# Side-chain swaps in a minibinder for an archaeal pyruvate synthase

Target, pyruvate synthase: MKKMLEVRWHGRGGQGVWTASELLARAAISEGKYIQSFPEFGPERMGAPIRAFTRIGNEPIQMHCAVYNPDVVVVIDPSLLKAVPVTEGLNDEGILIVNSKEPPAEIREMLKVERRKIWTVPATEIAIKILNSPITNTAMLGAVARITGIVSLESVEKAVSELFSGSIVEKNIGVIKEAYKEVKSE

Starting binder, 65 residues: HVMSKEELLKKGRRLASEYGDPTNKRWAEEIVRQVEKIKGDKDEIQRKGLQIQLDLLELQLKRQQ

Predicted complex (target, then binder):
Amino acid sequence: MKKMLEVRWHGRGGQGVWTASELLARAAISEGKYIQSFPEFGPERMGAPIRAFTRIGNEPIQMHCAVYNPDVVVVIDPSLLKAVPVTEGLNDEGILIVNSKEPPAEIREMLKVERRKIWTVPATEIAIKILNSPITNTAMLGAVARITGIVSLESVEKAVSELFSGSIVEKNIGVIKEAYKEVKSE
Amino acid sequence: HVMSKEELLKKGRRLASEYGDPTNKRWAEEIVRQVEKIKGDKDEIQRKGLQIQLDLLELQLKRQQ
């Protein structure tokens, strides 16, 4: 039985990458699980590639090093597929979740990867439709909940309600629910 | 609100003292060390990232109690 799930998030500055990791961690805490969540710091901010990490376990997490071999990689910004090595260190049986309207087979062909499970979700289209903005981090969180089952959709919605306030809460819940439904597997 | 360096140090040191588990205590101490290395007026993004980590450690501690 796996003791811990390790997630690596890829996005760009200004896309809420760290917030997505934080929300996943908050959802896990509300289910009585143990977490670590931390960003990767760099000198560039807006628009630059950035990473964040989430660890979730059913027992206290003993390690405190960087995530070298994630179980799940989430690509919030699809431009990163050709800009950085998004599958580096991803376990052979790991899961790659990509914001794209393309089917997973197109992503596999582009990346020329094997043995990983590839999922896509059209998070940009969902975010534009519901938020009137291409802010996709919460949509990707909905996809993570569906694909991994590490947290329930209800716990994710609770985390959003606790961290955000005002009218944006309901819209982000809508984005999360839609992304949860719209994931595509191979 | 992004916490100042001084506020982050205070929170991090408090969490390090309150955690009994050596692993999370060491993690809080590492965050404090990272806060100590922050320099200059361009540190807001770094402070925000470290603040998120401390807020999560605090939330986790409360759930254990």

The site on the target combined a helix face (Trp18, Glu22, Ala25, Arg26, Ile29), a strand running from Tyr34 to Pro39, and loops carrying Phe41, Glu44 and the stretch from Pro60 to His64. The binder's third helix lay across the target's helix and strand, while its second helix met the target's Phe38, Gln62 and His64.

All structures and outcomes here came from structure prediction, and binding was never measured. Each design was made from, and compared with, the best one so far, called the template.

## 1. I45T and Q64R

This pair of swaps ranked far lower than the starting binder, which remained the template. Near opposite ends of the binder's third helix, Ile45 had rested against the target's Trp18, and Gln64 against its Tyr34. The variant could not be placed reliably, so its contacts were unknown. Threonine is smaller and more polar than isoleucine and may have covered the tryptophan ring poorly, but either swap could have caused the drop.

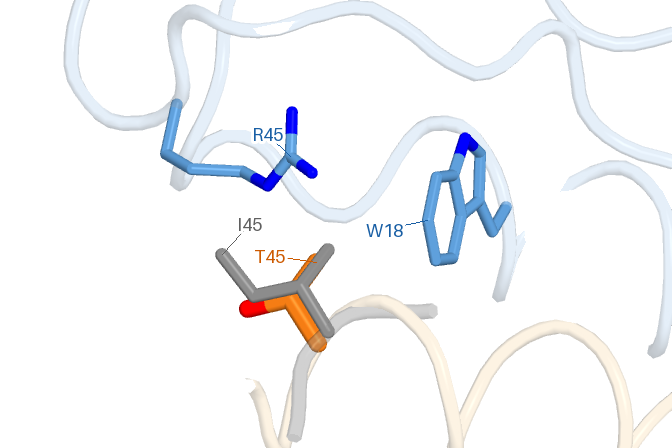
I45T laid onto the template's pose, with the old side chain in gray, the new one in orange and the target's Trp18 and Arg45 in blue. The close-ups each come from a single predicted structure, whose polar contacts are dashed; a bond that most other predictions lack is treated as absent in the text.

## 2. T23P

T23P was computed to be strongly favorable, and this design became the template. In the binder's second helix, Thr23 had leaned on the target's Gln62. Proline kept that contact and added a hydrogen bond from its backbone to the target's His64, while the binder's Trp27 gained contact with the target's Ile35. Proline restricts the backbone and is often well suited to the start of a helix, so it may have held this segment in a shape that fitted the target loop.

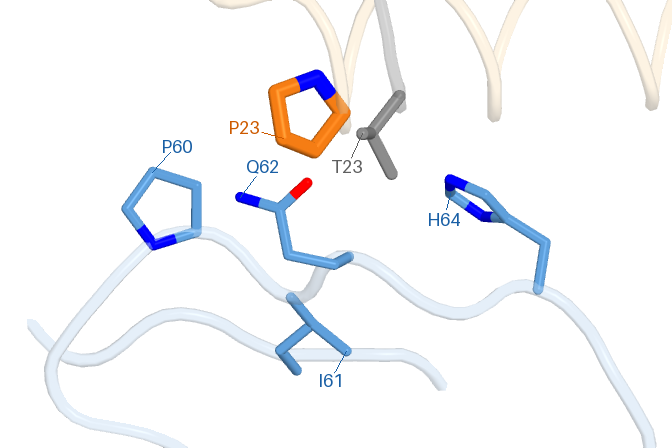
T23P beside the target's Pro60, Ile61, Gln62 and His64.

## 3. R26T and I45L

With R26T and I45L, the design ranked lower and was set aside. Arg26, in the binder's second helix, had only grazed the target's Gln62 and His64, and threonine grazed His64 alone. Leucine at position 45 still met the target's Trp18. Elsewhere, the binder's Arg63 gained a salt bridge to the target's Glu162 but lost a hydrogen bond to the backbone of its Ser30, and the binder's Gln60 lost contact with the target's Ile29. These mixed shifts did not clearly explain the decline.

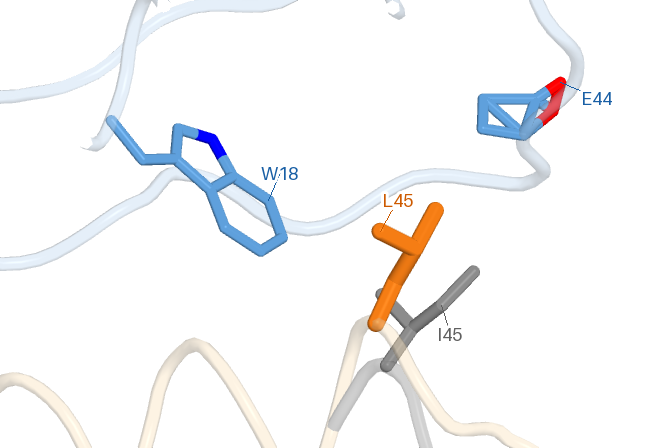
I45L with the target's Trp18 and Glu44.

## 4. D21A and R26H

Together, D21A and R26H were computed to be strongly unfavorable, and neither was kept. The binder's loop residue Asp21 had only brushed the target's Pro60, and its Arg26 was similarly peripheral, yet no dependable arrangement of the complex emerged. Such light contacts did not account for so large a loss. An aspartate just ahead of a helix can stabilize its first turn, so the cause may have lain in the binder's own shape.

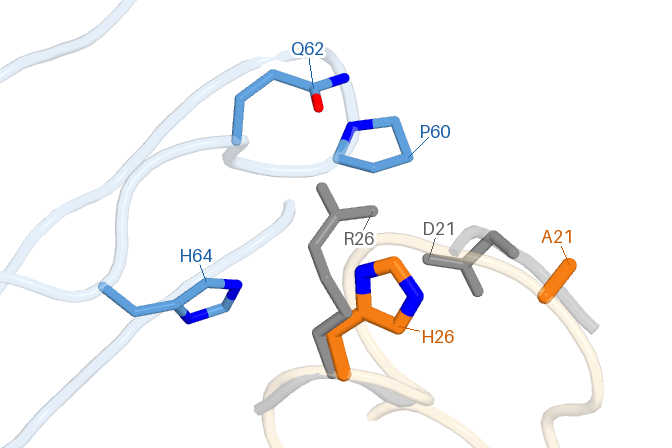
D21A and R26H laid onto the template's pose, near the target's Pro60, Gln62 and His64.

## 5. E30D and Q46K

The design carrying E30D and Q46K ranked higher, and both swaps entered the template. Position 30, in the binder's second helix, made no lasting target contact with either side chain. In the third helix, Gln46 had lacked a steady partner in the previous template, whereas lysine lay against the target's Phe41. The methylene groups of lysine can cover an aromatic ring while its charge stays in water, making Q46K the likelier contributor, although it was not tested alone. The gain came despite loss of the hydrogen bond between the binder's Pro23 and the target's His64.

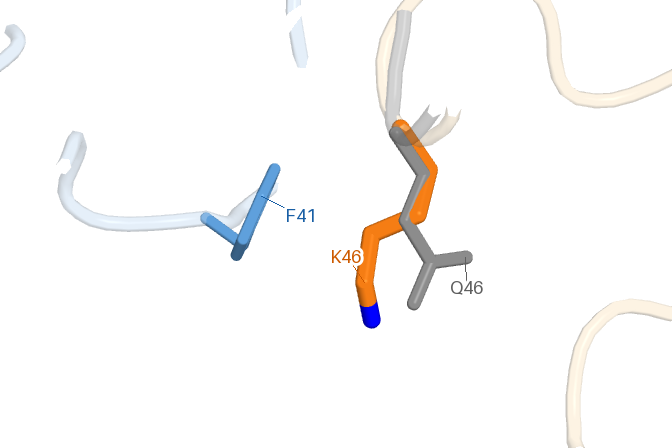
Q46K next to the target's Phe41.

## 6. W27V and I52H

Combining W27V with I52H gave a design that ranked far lower, leaving the template unchanged. The binder's Trp27 had reached Ile35 and Gln36 on the target's strand, and its Ile52 had fitted against Trp18 and Glu22 on the target's helix. The variant's placement was too uncertain to interpret. Valine may have been too short to reach the strand, and histidine too polar or too differently shaped to replace isoleucine, but their effects could not be separated.

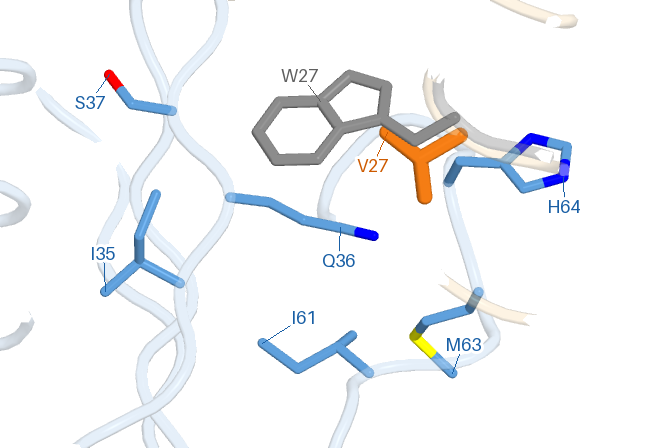
W27V among target residues including Ile35, Gln36 and His64.

## 7. Q53Y

On its own, Q53Y was computed to be strongly unfavorable and was dropped. Midway along the binder's third helix, Gln53 had touched the target's Phe38 and Pro39, and tyrosine touched these and Ser37 as well. On either side, however, the binder's Lys46 lost the target's Phe41, and its Gln60 lost the target's Ile29. The bulky ring may have shifted the whole helix, a reminder that extra contact at one position can come at a cost to others.

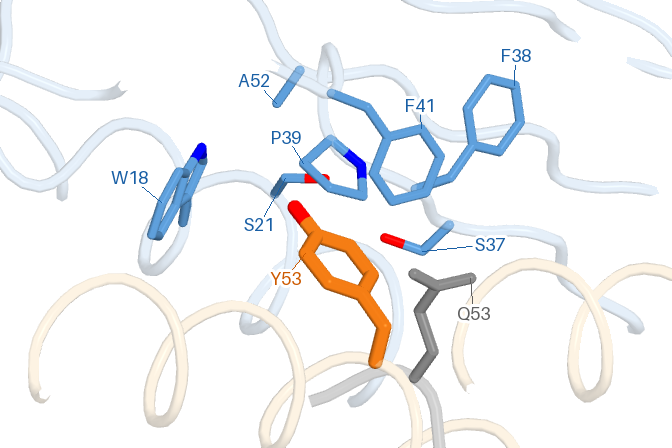
Q53Y surrounded by target residues including Ser37, Phe38, Pro39 and Phe41.

## 8. L50Y and R63A

The swaps L50Y and R63A ranked higher as a pair and were carried forward. Tyrosine at binder position 50 sat against the target's Phe41, as leucine had. Near the end of the same helix, Arg63 had contacted the target's Ile29 and hydrogen-bonded to its backbone, whereas alanine scarcely reached it. The contacts therefore offered no evident reason for the gain. Pairing of aromatic rings or alanine's preference for helices might have contributed.

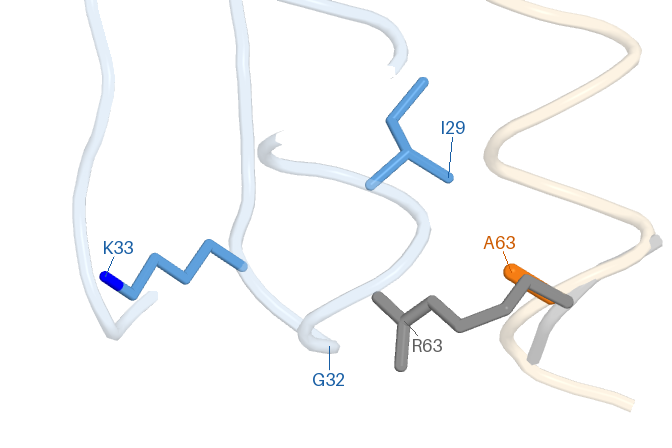
R63A near the target's Ile29, Gly32 and Lys33.

## 9. Q60Y

Q60Y ranked far lower, so the template kept glutamine. From the binder's third helix, Gln60 had rested on the target's Ile29 and formed a hydrogen bond to the backbone of its Ile35. With tyrosine, the prediction settled on no trustworthy complex. A slender side chain ending in an amide suits the exposed backbone of a strand, and a rigid ring probably could not reproduce that geometry, even with a hydroxyl group.

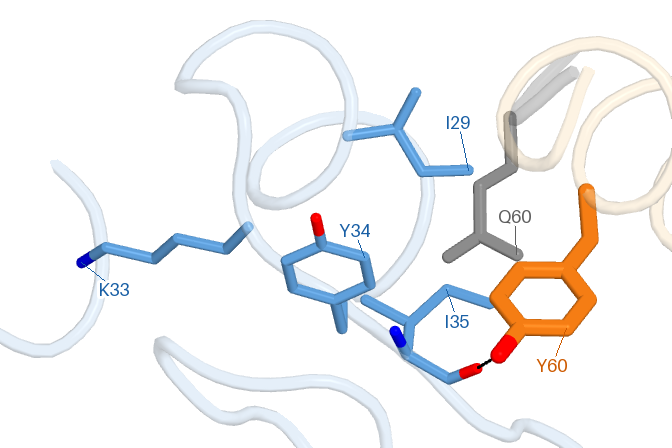
Q60Y with the target's Ile29, Lys33, Tyr34 and Ile35.

## 10. K46R

The swap K46R was computed to be roughly neutral, and lysine stayed in the template. Arginine lay against the target's Phe41 just as lysine had. Both offer a long chain with a positive tip, which seemed sufficient at this position.

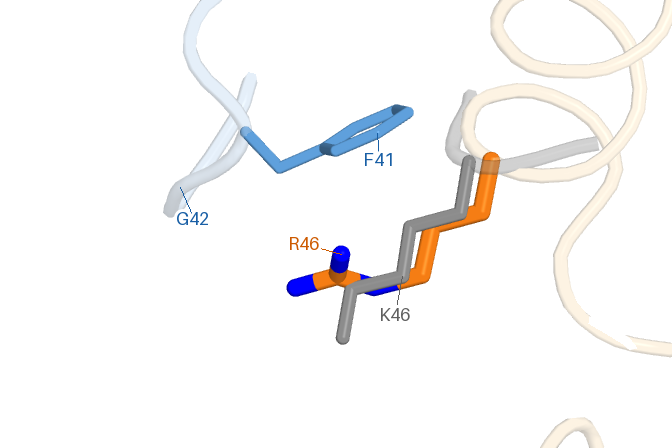
K46R beside the target's Phe41 and Gly42.

## 11. Y50L and Q64K

A design with Y50L and Q64K ranked about level with the template and did not replace it. Leucine preserved the contact with the target's Phe41. The binder's Gln64 had only skimmed the target's Tyr34, while lysine settled against that ring and hydrogen-bonded to the backbone of the target's Gly32. Either both swaps mattered little, or a gain from one offset a loss from the other.

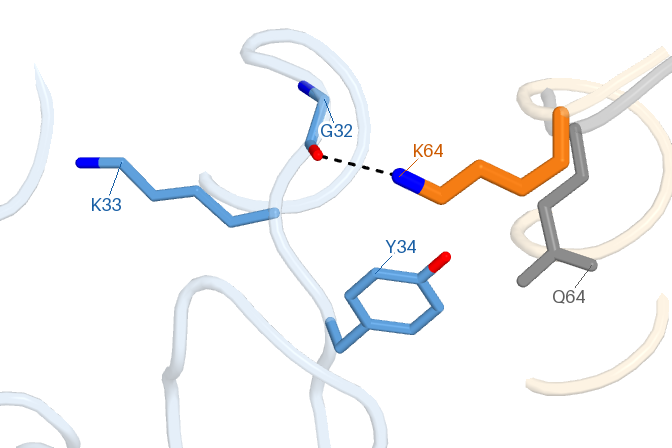
Q64K alongside the target's Gly32, Lys33 and Tyr34.

## 12. I45V and L59N

I45V with L59N was computed to be strongly unfavorable, and both were discarded. The binder's Ile45 had contacted the target's Trp18 and Glu44, and its Leu59 had covered the target's Arg26 and Ile29. The variant had no well-defined position on the target. Valine removes a carbon and asparagine introduces a polar amide, so hydrophobic packing may have weakened toward both ends of the third helix. Neither swap was isolated.

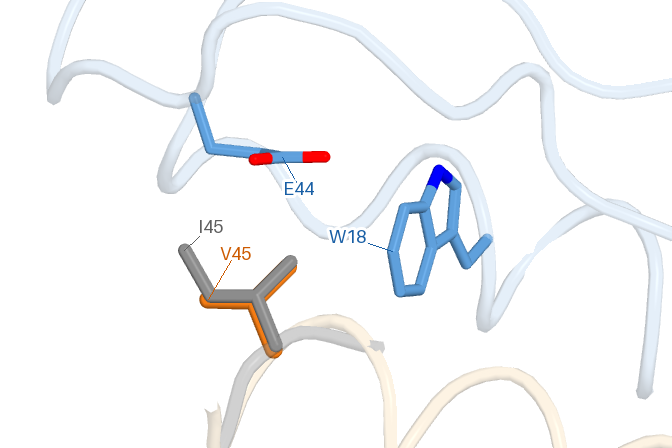
I45V laid onto the template's pose, by the target's Trp18 and Glu44.

## 13. W27M

W27M left the ranking essentially unchanged, and the template retained tryptophan. Methionine kept the contacts with the target's Gln36 and His64 but not Ile35. Nearby, the binder's Asp21 and Pro23 met the target's Pro60, and Pro23 regained its backbone hydrogen bond to the target's His64, although the binder's Ile52 lost the target's Trp18. A long, flexible hydrophobic side chain could apparently stand in for the aromatic one.

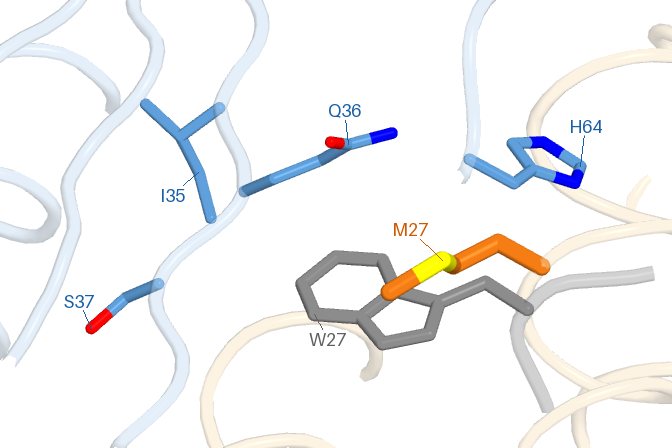
W27M with the target's Ile35, Gln36, Ser37 and His64.

## 14. Q60F

With Q60F, the design ranked far lower and was not kept. No reliable complex was predicted. Phenylalanine's side chain cannot make the hydrogen bond that glutamine made to the backbone of the target's Ile35. Since tyrosine had fared similarly, the likely cause was loss of the amide, the bulk of a ring, or both.

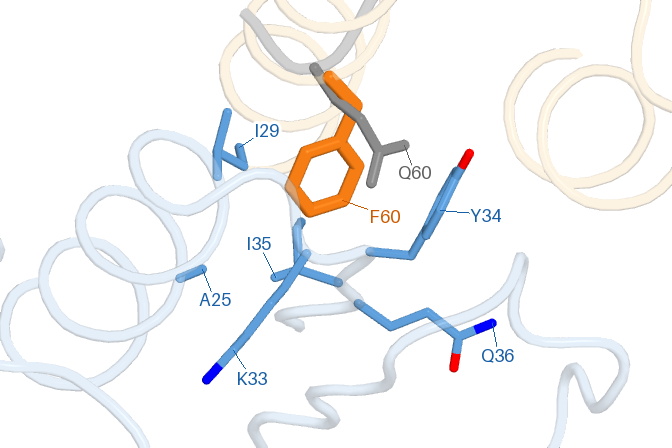
Q60F laid onto the template's pose, among target residues including Ala25, Ile29, Tyr34 and Ile35.

## 15. Y50E and Q60F

Pairing Y50E with Q60F was computed to be strongly unfavorable, and the template stood. The binder's Tyr50 had covered the target's Phe41, and its Gln60 had linked the target's Ile29 and Ile35, but the variant's contacts could not be read with confidence. Glutamate would seem a poor partner for a phenyl ring. However, Q60F alone had already caused a large drop, so this design said little about position 50.

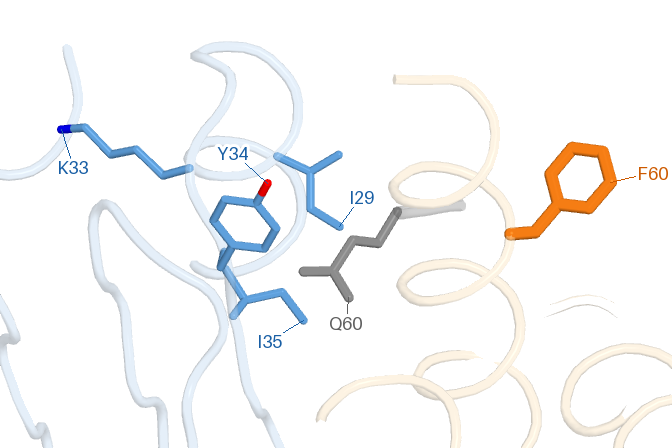
Q60F laid onto the template's pose, near the target's Ile29, Lys33, Tyr34 and Ile35.

## What the target wants from a binder

Design 8 was the best overall, ranking far higher than the start and giving a confidently predicted interface. It carried T23P, E30D, Q46K, L50Y and R63A.

Its sequence: HVMSKEELLKKGRRLASEYGDPPNKRWAEDIVRQVEKIKGDKDEIKRKGYQIQLDLLELQLKAQQ

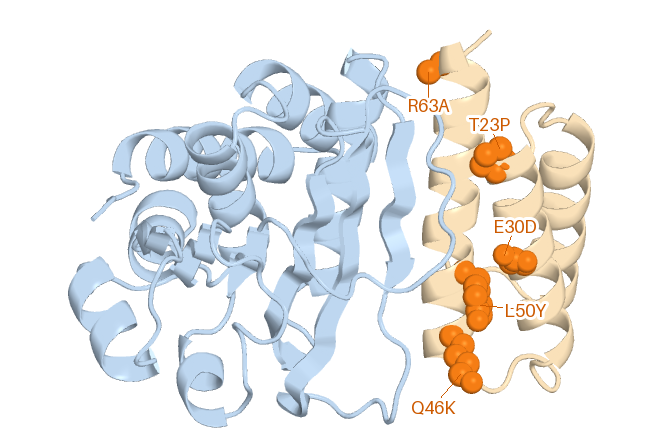
The whole final complex, with the target in pale blue, the binder in pale orange and side chains that differ from the start as orange spheres.

The predictions favored a hydrophobic stripe of binder residues, Ile45, Ile52, Leu56 and Leu59, along the target's helix from Trp18 to Ile29. Facing the target's strand, they favored glutamine at binder positions 53 and 60, the first against Phe38 and the second hydrogen-bonded to the backbone of Ile35. The target's Phe41 accepted lysine or arginine from position 46, and tyrosine or leucine from position 50.

In the binder's second helix, proline at 23 gave the clearest single gain, and position 27 suited a large hydrophobic side chain, either tryptophan or methionine. The predictions argued most directly against aromatic rings at 53 and 60. Smaller or more polar residues at 27, 45, 52 and 59, and replacements of the binder's Asp21 and Arg26, were also disfavored, though only on the evidence of paired swaps.